# Mutations at a Helix-and-Strand Interface: A Minibinder for a Head-Tail Joining Protein

The target is the head-tail joining protein from Marinomonas, possibly one domain of it.

Target sequence: MSDPFAMLDDAVVEHFGMAGTATDLEGNVTPIKVDVNDSFLDLMSGDVTINASEPKLGGKGIDWITQDHELEIKGARYRVNRDPETDIHGWSEIQVSRIYDQN

Starting minibinder sequence: QRLRLKLEKVIAYKYISDDGKERAIFHIRVYDENTKKLYYFLIEVYKDENGKPRIVIEGDPDLTEDQIREVLRLVREAGRSGNFELREITQ

Here is the predicted structure of the unmutated complex.
Amino acid sequence: MSDPFAMLDDAVVEHFGMAGTATDLEGNVTPIKVDVNDSFLDLMSGDVTINASEPKLGGKGIDWITQDHELEIKGARYRVNRDPETDIHGWSEIQVSRIYDQN
Amino acid sequence: QRLRLKLEKVIAYKYISDDGKERAIFHIRVYDENTKKLYYFLIEVYKDENGKPRIVIEGDPDLTEDQIREVLRLVREAGRSGNFELREITQ
Repeated sequence: MSDPFAMLDDAVVEHFGMAGTATDLEGNVTPIKVDVNDSFLDLMSGDVTINASEPKLGGKGIDWITQDHELEIKGARYRVNRDPETDIHGWSEIQVSRIYDQN
Repeated sequence: QRLRLKLEKVIAYKYISDDGKERAIFHIRVYDENTKKLYYFLIEVYKDENGKPRIVIEGDPDLTEDQIREVLRLVREAGRSGNFELREITQ
């Protein structure tokens, strides 16, 4: 029953996940805890946007998040690009786009 | 600077501790292509008495949080691809 790697996934989200929120079209706000993998954006250039894959969010219990949600994690806002991909262990990956406010 | 870690070995152990709760232990060997160093990790995961997931990581103290996050990602991918050895602990 308890897959060692599923146990690892639980521990990774608990201890390395970032707190955030998902807001639906009706304005309902649901707290979430996700692993944010956007380190590839800054590794090669300081002020230059890296032409690489879109950021991904990962986590457990987030397969209900859809394109109708807007996400906020650590002050950064994200649009959901497509429905989550969820593996057999319940780990979901969600491709997102950063939303920037115009100044 | 790009992280260039290669996962060389993952051995997963699963056992029941004295309190009857399941524990998993991972023995991990990782090669850093940038520094040409081998890193060894022992990772133990379990749920505490309140059901909260816990993780204990033992390894070389020189690793950064980014490197630890990358190792955890590599181990998770090894689990998905079957690139690991599963062993049982006999007491």

The structures and the outcomes described here are all computed, not measured, so every statement about binding is a prediction.

## A24T and R80E

This step makes two mutations in the starting design, which serves as the parent: A24T in strand 2 and R80E in helix 1. Predicted affinity falls sharply, and the parent is kept. In the parent, binder Ala24 rests against the target's Pro4 and Met7, while binder Arg80 forms salt bridges with the target's Asp9 and Asp87. The mutant complex is not modelled reliably enough to read new contacts. A likely reason for the loss is charge: Glu80 would set a negative group near two target aspartates. The share due to Thr24 remains unknown.

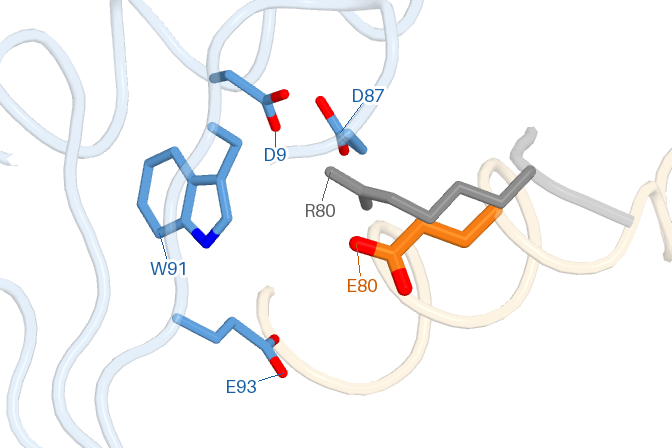
R80E in close-up, with the old side chain in gray, the new one in orange, and the target's Asp9, Asp87, Trp91 and Glu93 in blue. The close-ups each come from a single predicted structure, whose polar contacts are dashed; the text follows the consensus of the predictions, so the two can differ.

## Q1L, F26L and R69M

Three mutations enter the parent together: Q1L in the leading loop, F26L in strand 2 and R69M in helix 1. The result comes out behind in the prediction, so the parent stands. Binder Gln1 has no lasting contact with the target. Binder Phe26 lies against the target's Pro4, Phe5 and Leu8, and binder Arg69 covers the target's Phe16, hydrogen-bonds to its backbone and pairs with Asp35. The mutant's placement is too uncertain to show what replaces these contacts. Leu26 is still nonpolar but lacks the aromatic ring, which may matter beside this target patch. The step does not separate that effect from the loss of Arg69.

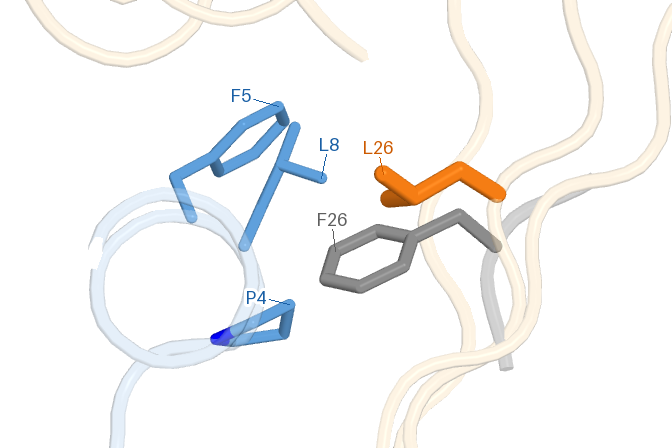
F26L in close-up, beside the target's Pro4, Phe5 and Leu8.

## R73Q, R76W and R80M

All three mutations here, R73Q, R76W and R80M, replace arginines in helix 1. Predicted affinity drops by a large margin, and the parent is unchanged. In the parent, Arg73 only grazes the target's Asn37. Arg76 touches the target's Leu8 and Trp91 and forms a salt bridge with Asp9, which Arg80 also pairs with, along with Asp87. No trustworthy arrangement is modelled for the mutant. Trp76 and Met80 carry no positive charge, so the likely problem is that target aspartates lose their partners. Which replacement costs more cannot be told.

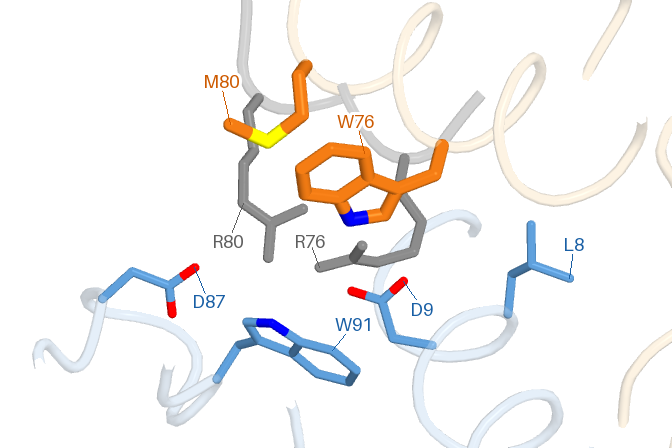
R76W and R80M in close-up, with the target's Leu8, Asp9, Asp87 and Trp91.

## R2L, F26K and R69W

The mutations are R2L in the leading loop, F26K in strand 2 and R69W in helix 1. This combination comes out far behind in the prediction; the parent carries on. Arg2 makes no steady contact, so the known losses lie elsewhere: the Phe26 surface against the target's Pro4, Phe5 and Leu8, and Arg69's contacts with the target's Phe16 and Asp35. The new contacts cannot be read with confidence. Lys26 would bring a positive charge to a largely nonpolar patch, a plausible cause of trouble, though Trp69 may contribute too.

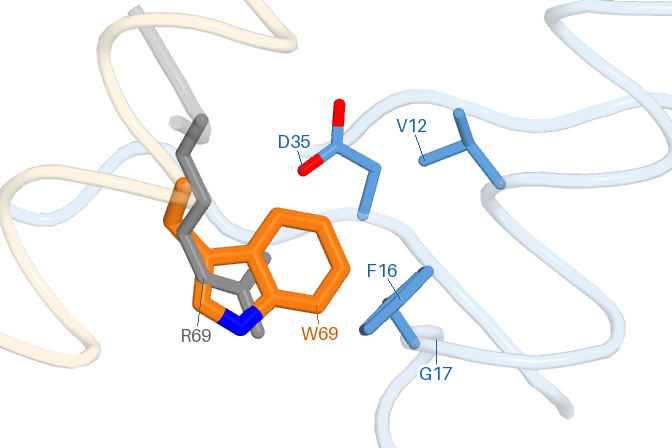
R69W in close-up, with the target's Val12, Phe16, Gly17 and Asp35.

## R2V and F26Y

Two mutations are made, R2V in the leading loop and F26Y in strand 2. Predicted affinity falls, and the parent remains in place. Arg2 has no steady target contact to lose. Phe26, by contrast, sits against the target's Pro4, Phe5 and Leu8. Tyrosine keeps an aromatic ring but adds a polar hydroxyl, which may be unwelcome beside these nonpolar residues. The mutant's position is uncertain, so this stays an inference, and a contribution from Val2 is not excluded.

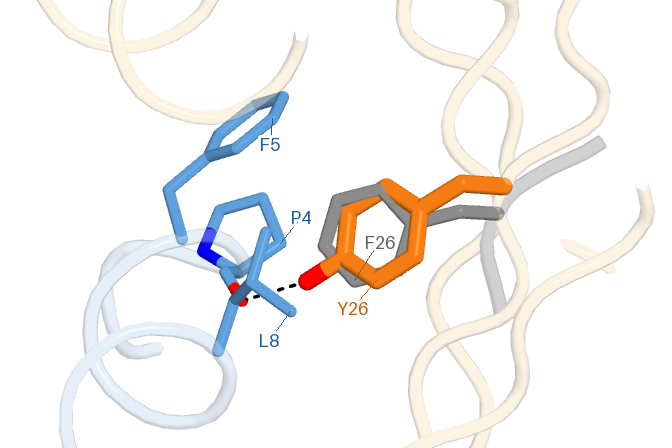
F26Y in close-up, beside the target's Pro4, Phe5 and Leu8.

## R69M, G79S and R80N

Three helix 1 mutations are combined: R69M, G79S and R80N. The prediction puts the result about level with the parent, which is retained. This time the new contacts are visible. Met69 still covers the target's Phe16 but gives up the hydrogen bond to its backbone and the salt bridge with Asp35. Ser79 touches the target's Phe5 and His89 and hydrogen-bonds to His89, where Gly79 only brushed Phe5. Asn80 loses both salt bridges but hydrogen-bonds to the target's Asp87. Nearby, binder Val75 no longer reaches the target's Leu8. The new polar contacts may offset the lost charge pairs.

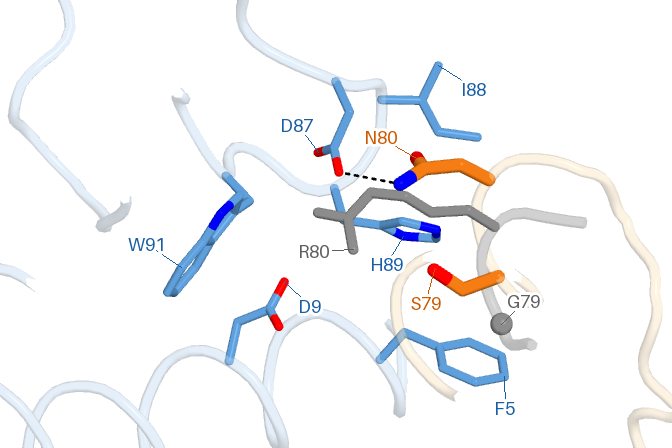
R80N and G79S in close-up, with the target's Phe5, Asp9, Asp87, Ile88, His89 and Trp91.

## Y31F and L72F

The parent receives Y31F in strand 2 and L72F in helix 1. Predicted affinity is essentially unchanged, so neither mutation is carried forward. Residue 31 has no steady target contact before or after. Leu72 touches the target's Val12 and Phe16; Phe72 keeps both and adds Leu8, as might be expected of a larger nonpolar side chain. That extra contact brings no clear predicted gain in this setting.

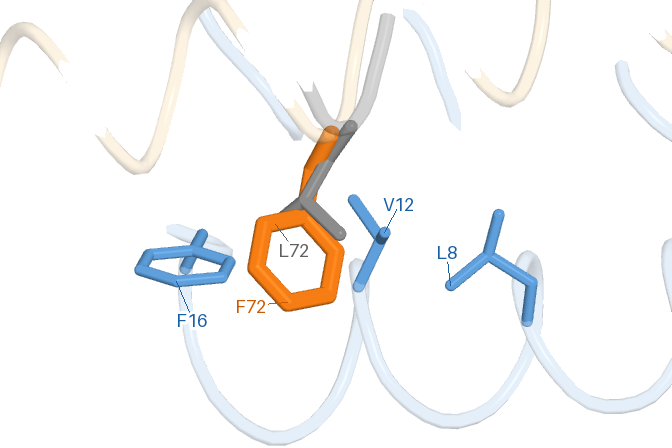
L72F in close-up, with the target's Leu8, Val12 and Phe16.

## R2P and R69L

Here the mutations are R2P in the leading loop and R69L in helix 1. The pair comes out behind in the prediction, leaving the parent as it was. Arg2 makes no lasting contact, whereas Arg69 covers the target's Phe16, hydrogen-bonds to its backbone and pairs with Asp35. Leucine cannot make those polar contacts. Yet Met69 lost them too in the R69M, G79S and R80N step without a clear overall penalty. With the mutant poorly resolved, the contacts do not show whether Leu69 or Pro2 is responsible.

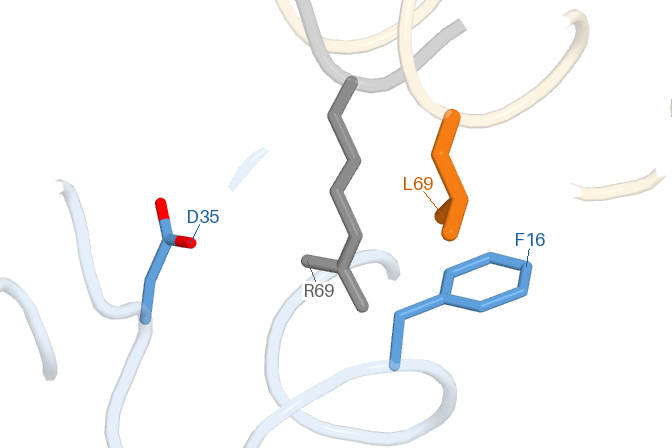
R69L in close-up, with the target's Phe16 and Asp35.

## Q1S and R54Q

This step joins Q1S in the leading loop to R54Q in strand 4. Predicted affinity rises, and both mutations pass into the new parent. The contacts hardly change: residue 1 has no steady target contact in either form, and residue 54 only skims the target's Ala11 and His15, whether arginine or glutamine. The interface therefore offers no explanation for the gain, and neither mutation can be given the credit.

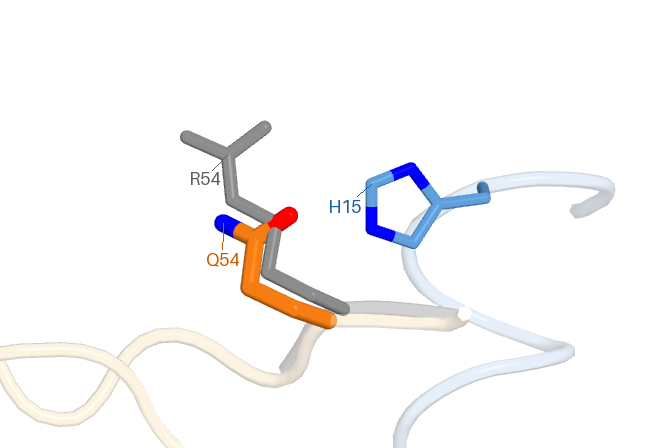
R54Q in close-up, beside the target's His15.

## R23K, V45T and I55K

Three strand mutations are tried on the new parent: R23K in strand 2, V45T in strand 3 and I55K in strand 4. The outcome is a fall in predicted affinity, and the parent is kept. Lys23 grazes the target's Met7 just as Arg23 did. Val45 touches the target's Met7, Leu8 and Ala11, but Thr45 keeps only Leu8. Lys55 still lies against the target's His15 and also meets Phe16. Both Thr45 and Lys55 put more polar groups where nonpolar ones had been, which may explain the decline, although their effects are not separated.

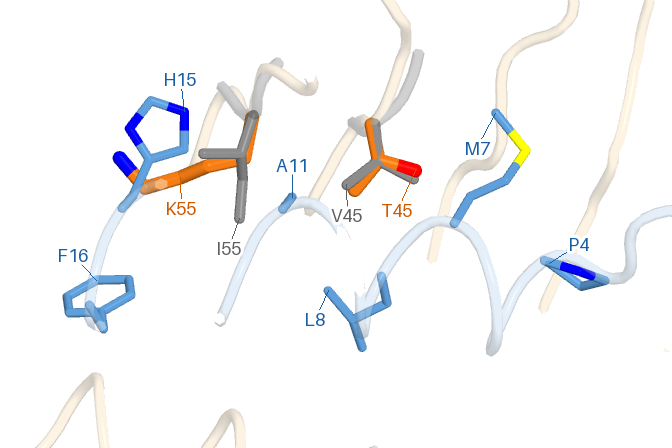
V45T and I55K in close-up, with the target's Pro4, Met7, Leu8, Ala11, His15 and Phe16.

## A24L and R76T

The two mutations are A24L in strand 2 and R76T in helix 1. Together they come out behind in the prediction, so the parent does not change. Leu24 holds the same target neighbors as Ala24, Pro4 and Met7. Position 76 changes much more: Arg76 touches the target's Leu8, Val12 and Trp91 and pairs with Asp9 and Asp35, while Thr76 keeps only Leu8. Being short and uncharged, threonine cannot replace those salt bridges, a likely part of the cost. Elsewhere, binder Leu86 gains the target's Pro4, but Ala12 loses Phe5, Phe26 loses Pro4 and Glu22 loses a hydrogen bond to Ser2. Leu24 may share the blame.

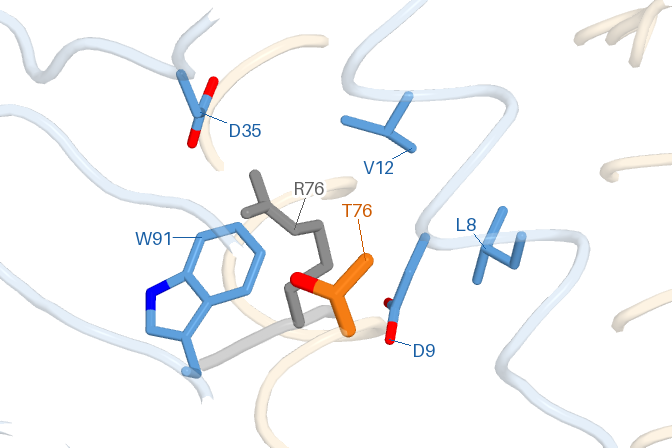
R76T in close-up, with the target's Leu8, Asp9, Val12, Asp35 and Trp91.

## K14L, V45A and F84Y

This step combines K14L in strand 1, V45A in strand 3 and F84Y in a loop. The prediction shows no clear change, and the parent is retained. Lys14 touches the target's Met1 and Pro4; Leu14 keeps Pro4 and exchanges Met1 for Ser2. Ala45 reaches only the target's Met7, having lost Leu8 and Ala11, as its smaller size would suggest. Tyr84 remains against the target's Phe5, while binder Val10 loses its contact there. The level result may hide small effects that cancel.

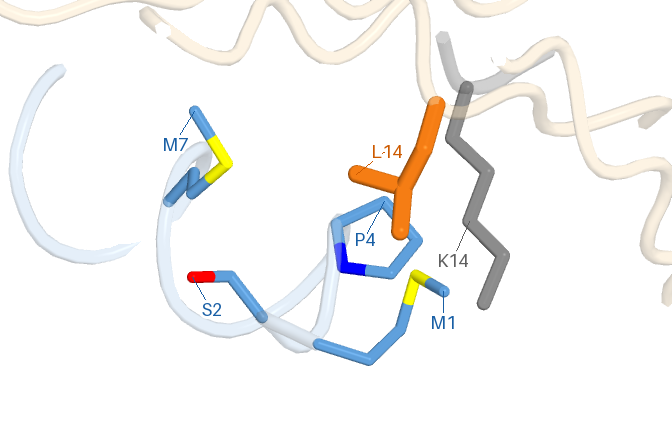
K14L in close-up, with the target's Met1, Ser2, Pro4 and Met7.

## F26Y and R76F

F26Y in strand 2 and R76F in helix 1 are introduced together. Predicted affinity falls heavily; the parent survives intact. Phe26 had rested on the target's Pro4, Phe5 and Leu8. Arg76 had touched Leu8, Val12 and Trp91 and formed salt bridges with Asp9 and Asp35. Phe76 could offer an aromatic surface but no positive charge for those aspartates, a probable weakness. The model does not settle on a dependable arrangement, and Tyr26 may also contribute.

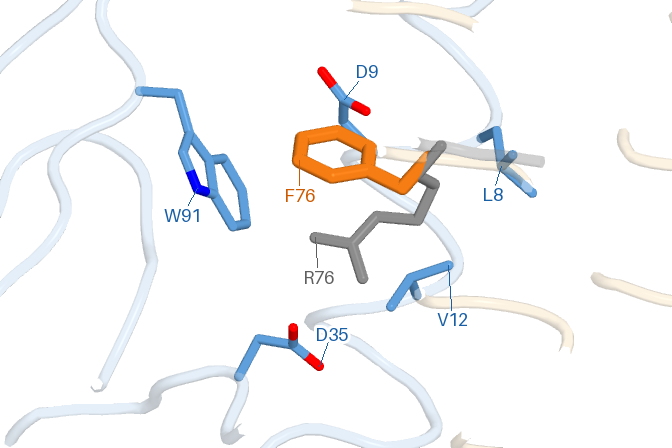
R76F in close-up, with the target's Leu8, Asp9, Val12, Asp35 and Trp91.

## F26M and R80Y

The mutations are F26M in strand 2 and R80Y in helix 1. Their combination comes out far behind in the prediction, and the parent stays. Phe26 contacts the target's Pro4, Phe5 and Leu8; Arg80 pairs with Asp9 and Asp87 and touches Trp91. What the new side chains do is not clear from the model. Met26 lacks an aromatic ring and Tyr80 lacks a positive charge, so each gives up a feature that seems to suit its surroundings. The size of each contribution is unknown.

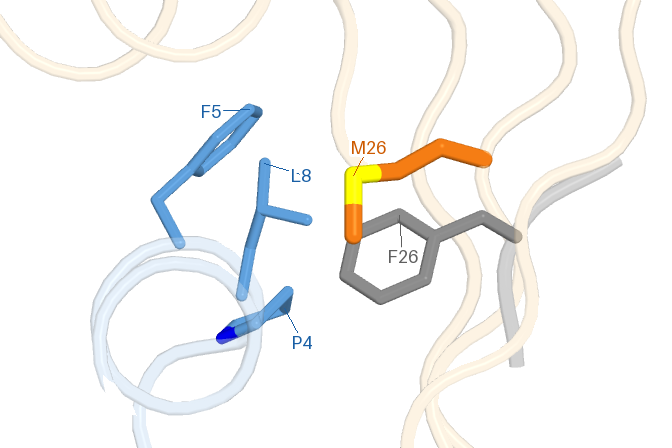
F26M in close-up, beside the target's Pro4, Phe5 and Leu8.

## E22R and F84L

The parent takes on E22R in strand 2 and F84L in a loop. It ends up about level in the prediction, and the mutations are not kept. Glu22 lies against the target's Met1 and Ser2 and hydrogen-bonds to Ser2, including its backbone; Arg22 merely skims Ser2 and Met7. Leu84 loses the contact Phe84 had with the target's Phe5. In return, binder Ala12 meets Pro4, Ile55 meets Phe16 and Arg87 meets Phe5. These gains may compensate for the losses.

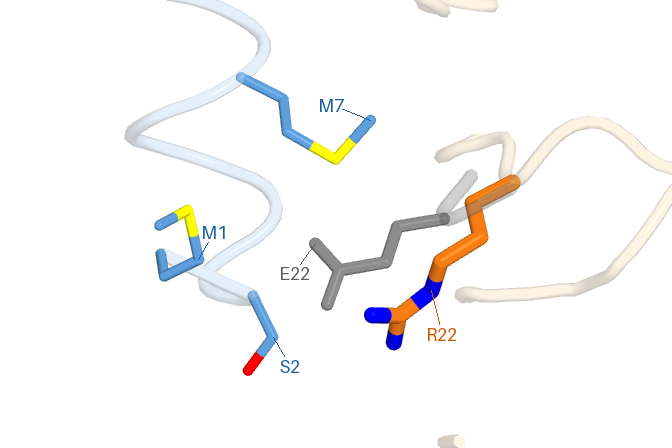
E22R in close-up, with the target's Met1, Ser2 and Met7.

## L5F, R69L and L72F

Three mutations are combined: L5F in strand 1, with R69L and L72F in helix 1. Predicted affinity rises, and all three enter the new parent. Residue 5 has no steady target contact in either form. Leu69 gives up Arg69's hydrogen bond to the backbone of the target's Phe16 but still covers that residue. Phe72 keeps Val12 and Phe16 and adds Leu8. Binder Ile55 and Glu65 also gain Phe16. Arg76 loses Leu8, Val12 and its salt bridge with Asp35, while Arg73 gains a salt bridge with that aspartate. Larger nonpolar coverage around Phe16 may help, but the gain belongs to the combination.

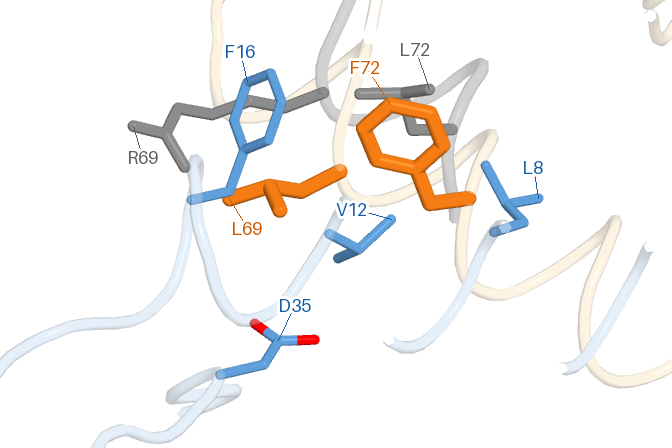
L72F and R69L in close-up, with the target's Leu8, Val12, Phe16 and Asp35.

## I16T, L69K and F72L

This step makes I16T in strand 1 and L69K and F72L in helix 1. The result comes out behind in the prediction, and the parent is kept. Thr16 only grazes the target's Met1, which Ile16 had covered. Lys69 still touches Phe16, but Leu72 loses Leu8 while keeping Val12 and Phe16. Arg76 regains Leu8, Val12 and the Asp35 salt bridge; against that, Ala24 loses Met7, and Ile55 and Glu65 lose Phe16. Reduced nonpolar coverage is a reasonable explanation, with no single mutation identified as the cause.

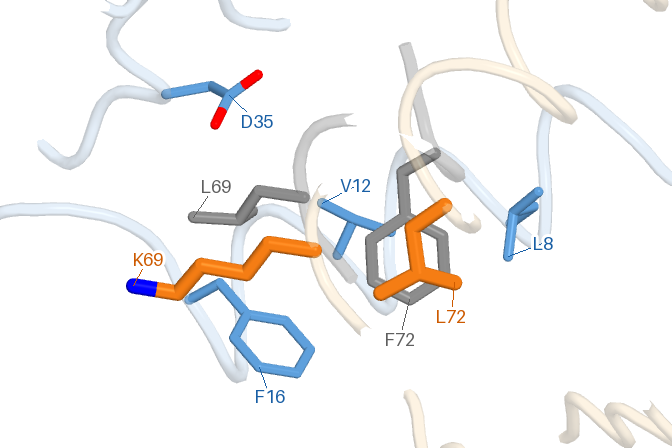
F72L and L69K in close-up, with the target's Leu8, Val12, Phe16 and Asp35.

## A12V and E88I

The mutations here are A12V in strand 1 and E88I in strand 5. The pair comes out ahead in the prediction and becomes part of the new parent. Ala12 touches only the target's Pro4, while Val12 of the binder reaches both Pro4 and Phe5. Glu88 has no steady contact, but Ile88 lies against Met1. The backbone of binder Gly79 also gains a hydrogen bond to His89. Some contacts disappear: Val10 with Phe5, Ala24 with Met7 and Val45 with Ala11. The added nonpolar surface may outweigh these losses, though the two mutations are not tested apart.

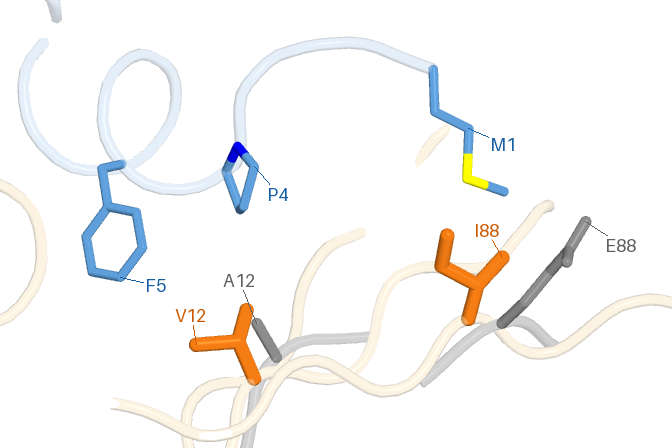
A12V and E88I in close-up, with the target's Met1, Pro4 and Phe5.

## I43W and F84R

I43W in strand 3 is paired with F84R in a loop. Predicted affinity falls, so the parent is left unchanged. Trp43 rests firmly on the target's Leu8, which Ile43 only grazed, but Arg84 loses Phe84's contact with Phe5. Binder Ala24 regains Met7, Val45 regains Ala11 and Gln54 gains a hydrogen bond to His15. Meanwhile, Ile55 and Phe72 lose Phe16, and Gly79 loses its backbone hydrogen bond to His89. The bulk of Trp43 may disturb neighboring contacts, but Arg84 could also be responsible.

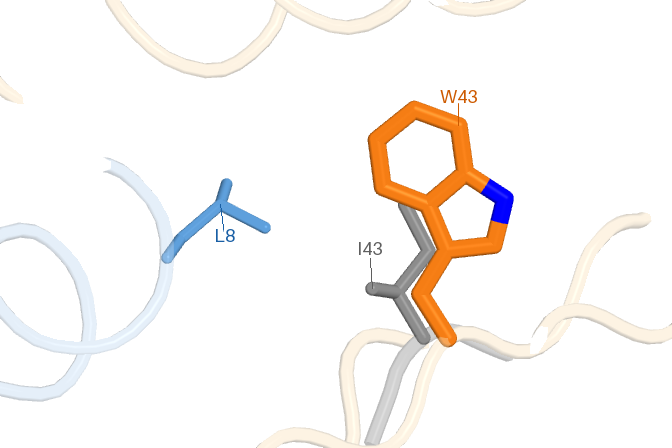
I43W in close-up, beside the target's Leu8.

## The Best Design

The best design is the parent formed by A12V and E88I. Relative to the start, it carries Q1S, L5F, A12V, R54Q, R69L, L72F and E88I, and it comes out far ahead in the prediction.

Best minibinder sequence: SRLRFKLEKVIVYKYISDDGKERAIFHIRVYDENTKKLYYFLIEVYKDENGKPQIVIEGDPDLTEDQILEVFRLVREAGRSGNFELRIITQ

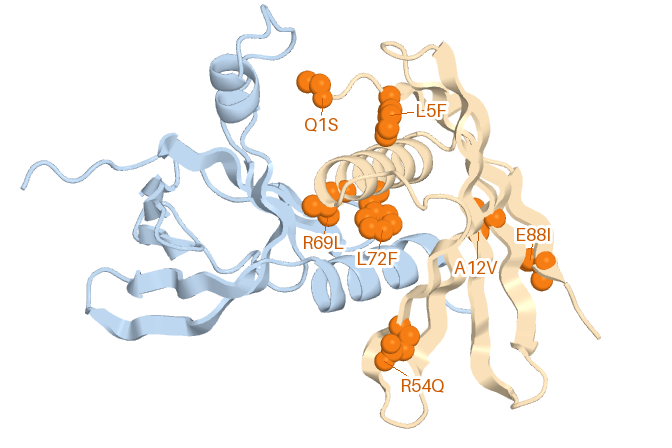
The whole complex, with the target in pale blue, the binder in pale orange, and the side chains that differ from the start as orange spheres.

## What This Target Wants from a Binder

The predictions favor a nonpolar strand surface against the target's N-terminal segment and first helix. Phe26 is central, touching Pro4, Phe5 and Leu8. Leucine, lysine, tyrosine and methionine there all appear in combinations that fall behind, so phenylalanine is the safest choice, even though no variant isolates its effect. Val12 and Ile88 add cover over Pro4, Phe5 and Met1 in a favorable pair. Ala24 is best left small on present evidence: both threonine and leucine belong to losing combinations.

On helix 1, the predictions favor nonpolar side chains at positions 69 and 72, around the target's Phe16. Leu69 and Phe72 belong to a successful combination, but Leu69 also appears in a losing one and Phe72 brings no clear gain in another, so context matters. Arginines at 73, 76 and 80 suit the target's acidic residues: in the best design they pair with Asp35, with Asp9, and with Asp87 and Glu93, respectively. Replacing Arg76 accompanies a predicted loss every time. At position 80, glutamate, methionine and tyrosine accompany large losses, whereas asparagine sits in a level combination.

Other positions look more forgiving. Leu14, Arg22, Ala45, and Tyr84 or Leu84 all occur in combinations that roughly hold level. Thr45, Lys55 and Arg84 appear in losing ones, which advises caution about adding polarity or charge at nonpolar contacts. Lys52 and Pro53 meet the target's first helix near Glu14 and His15, but neither is tested by mutation. Overall, the predictions favor keeping Phe26 and the helix arginines, building nonpolar cover near Phe5 and Phe16, and avoiding negative charge beside the target's aspartates.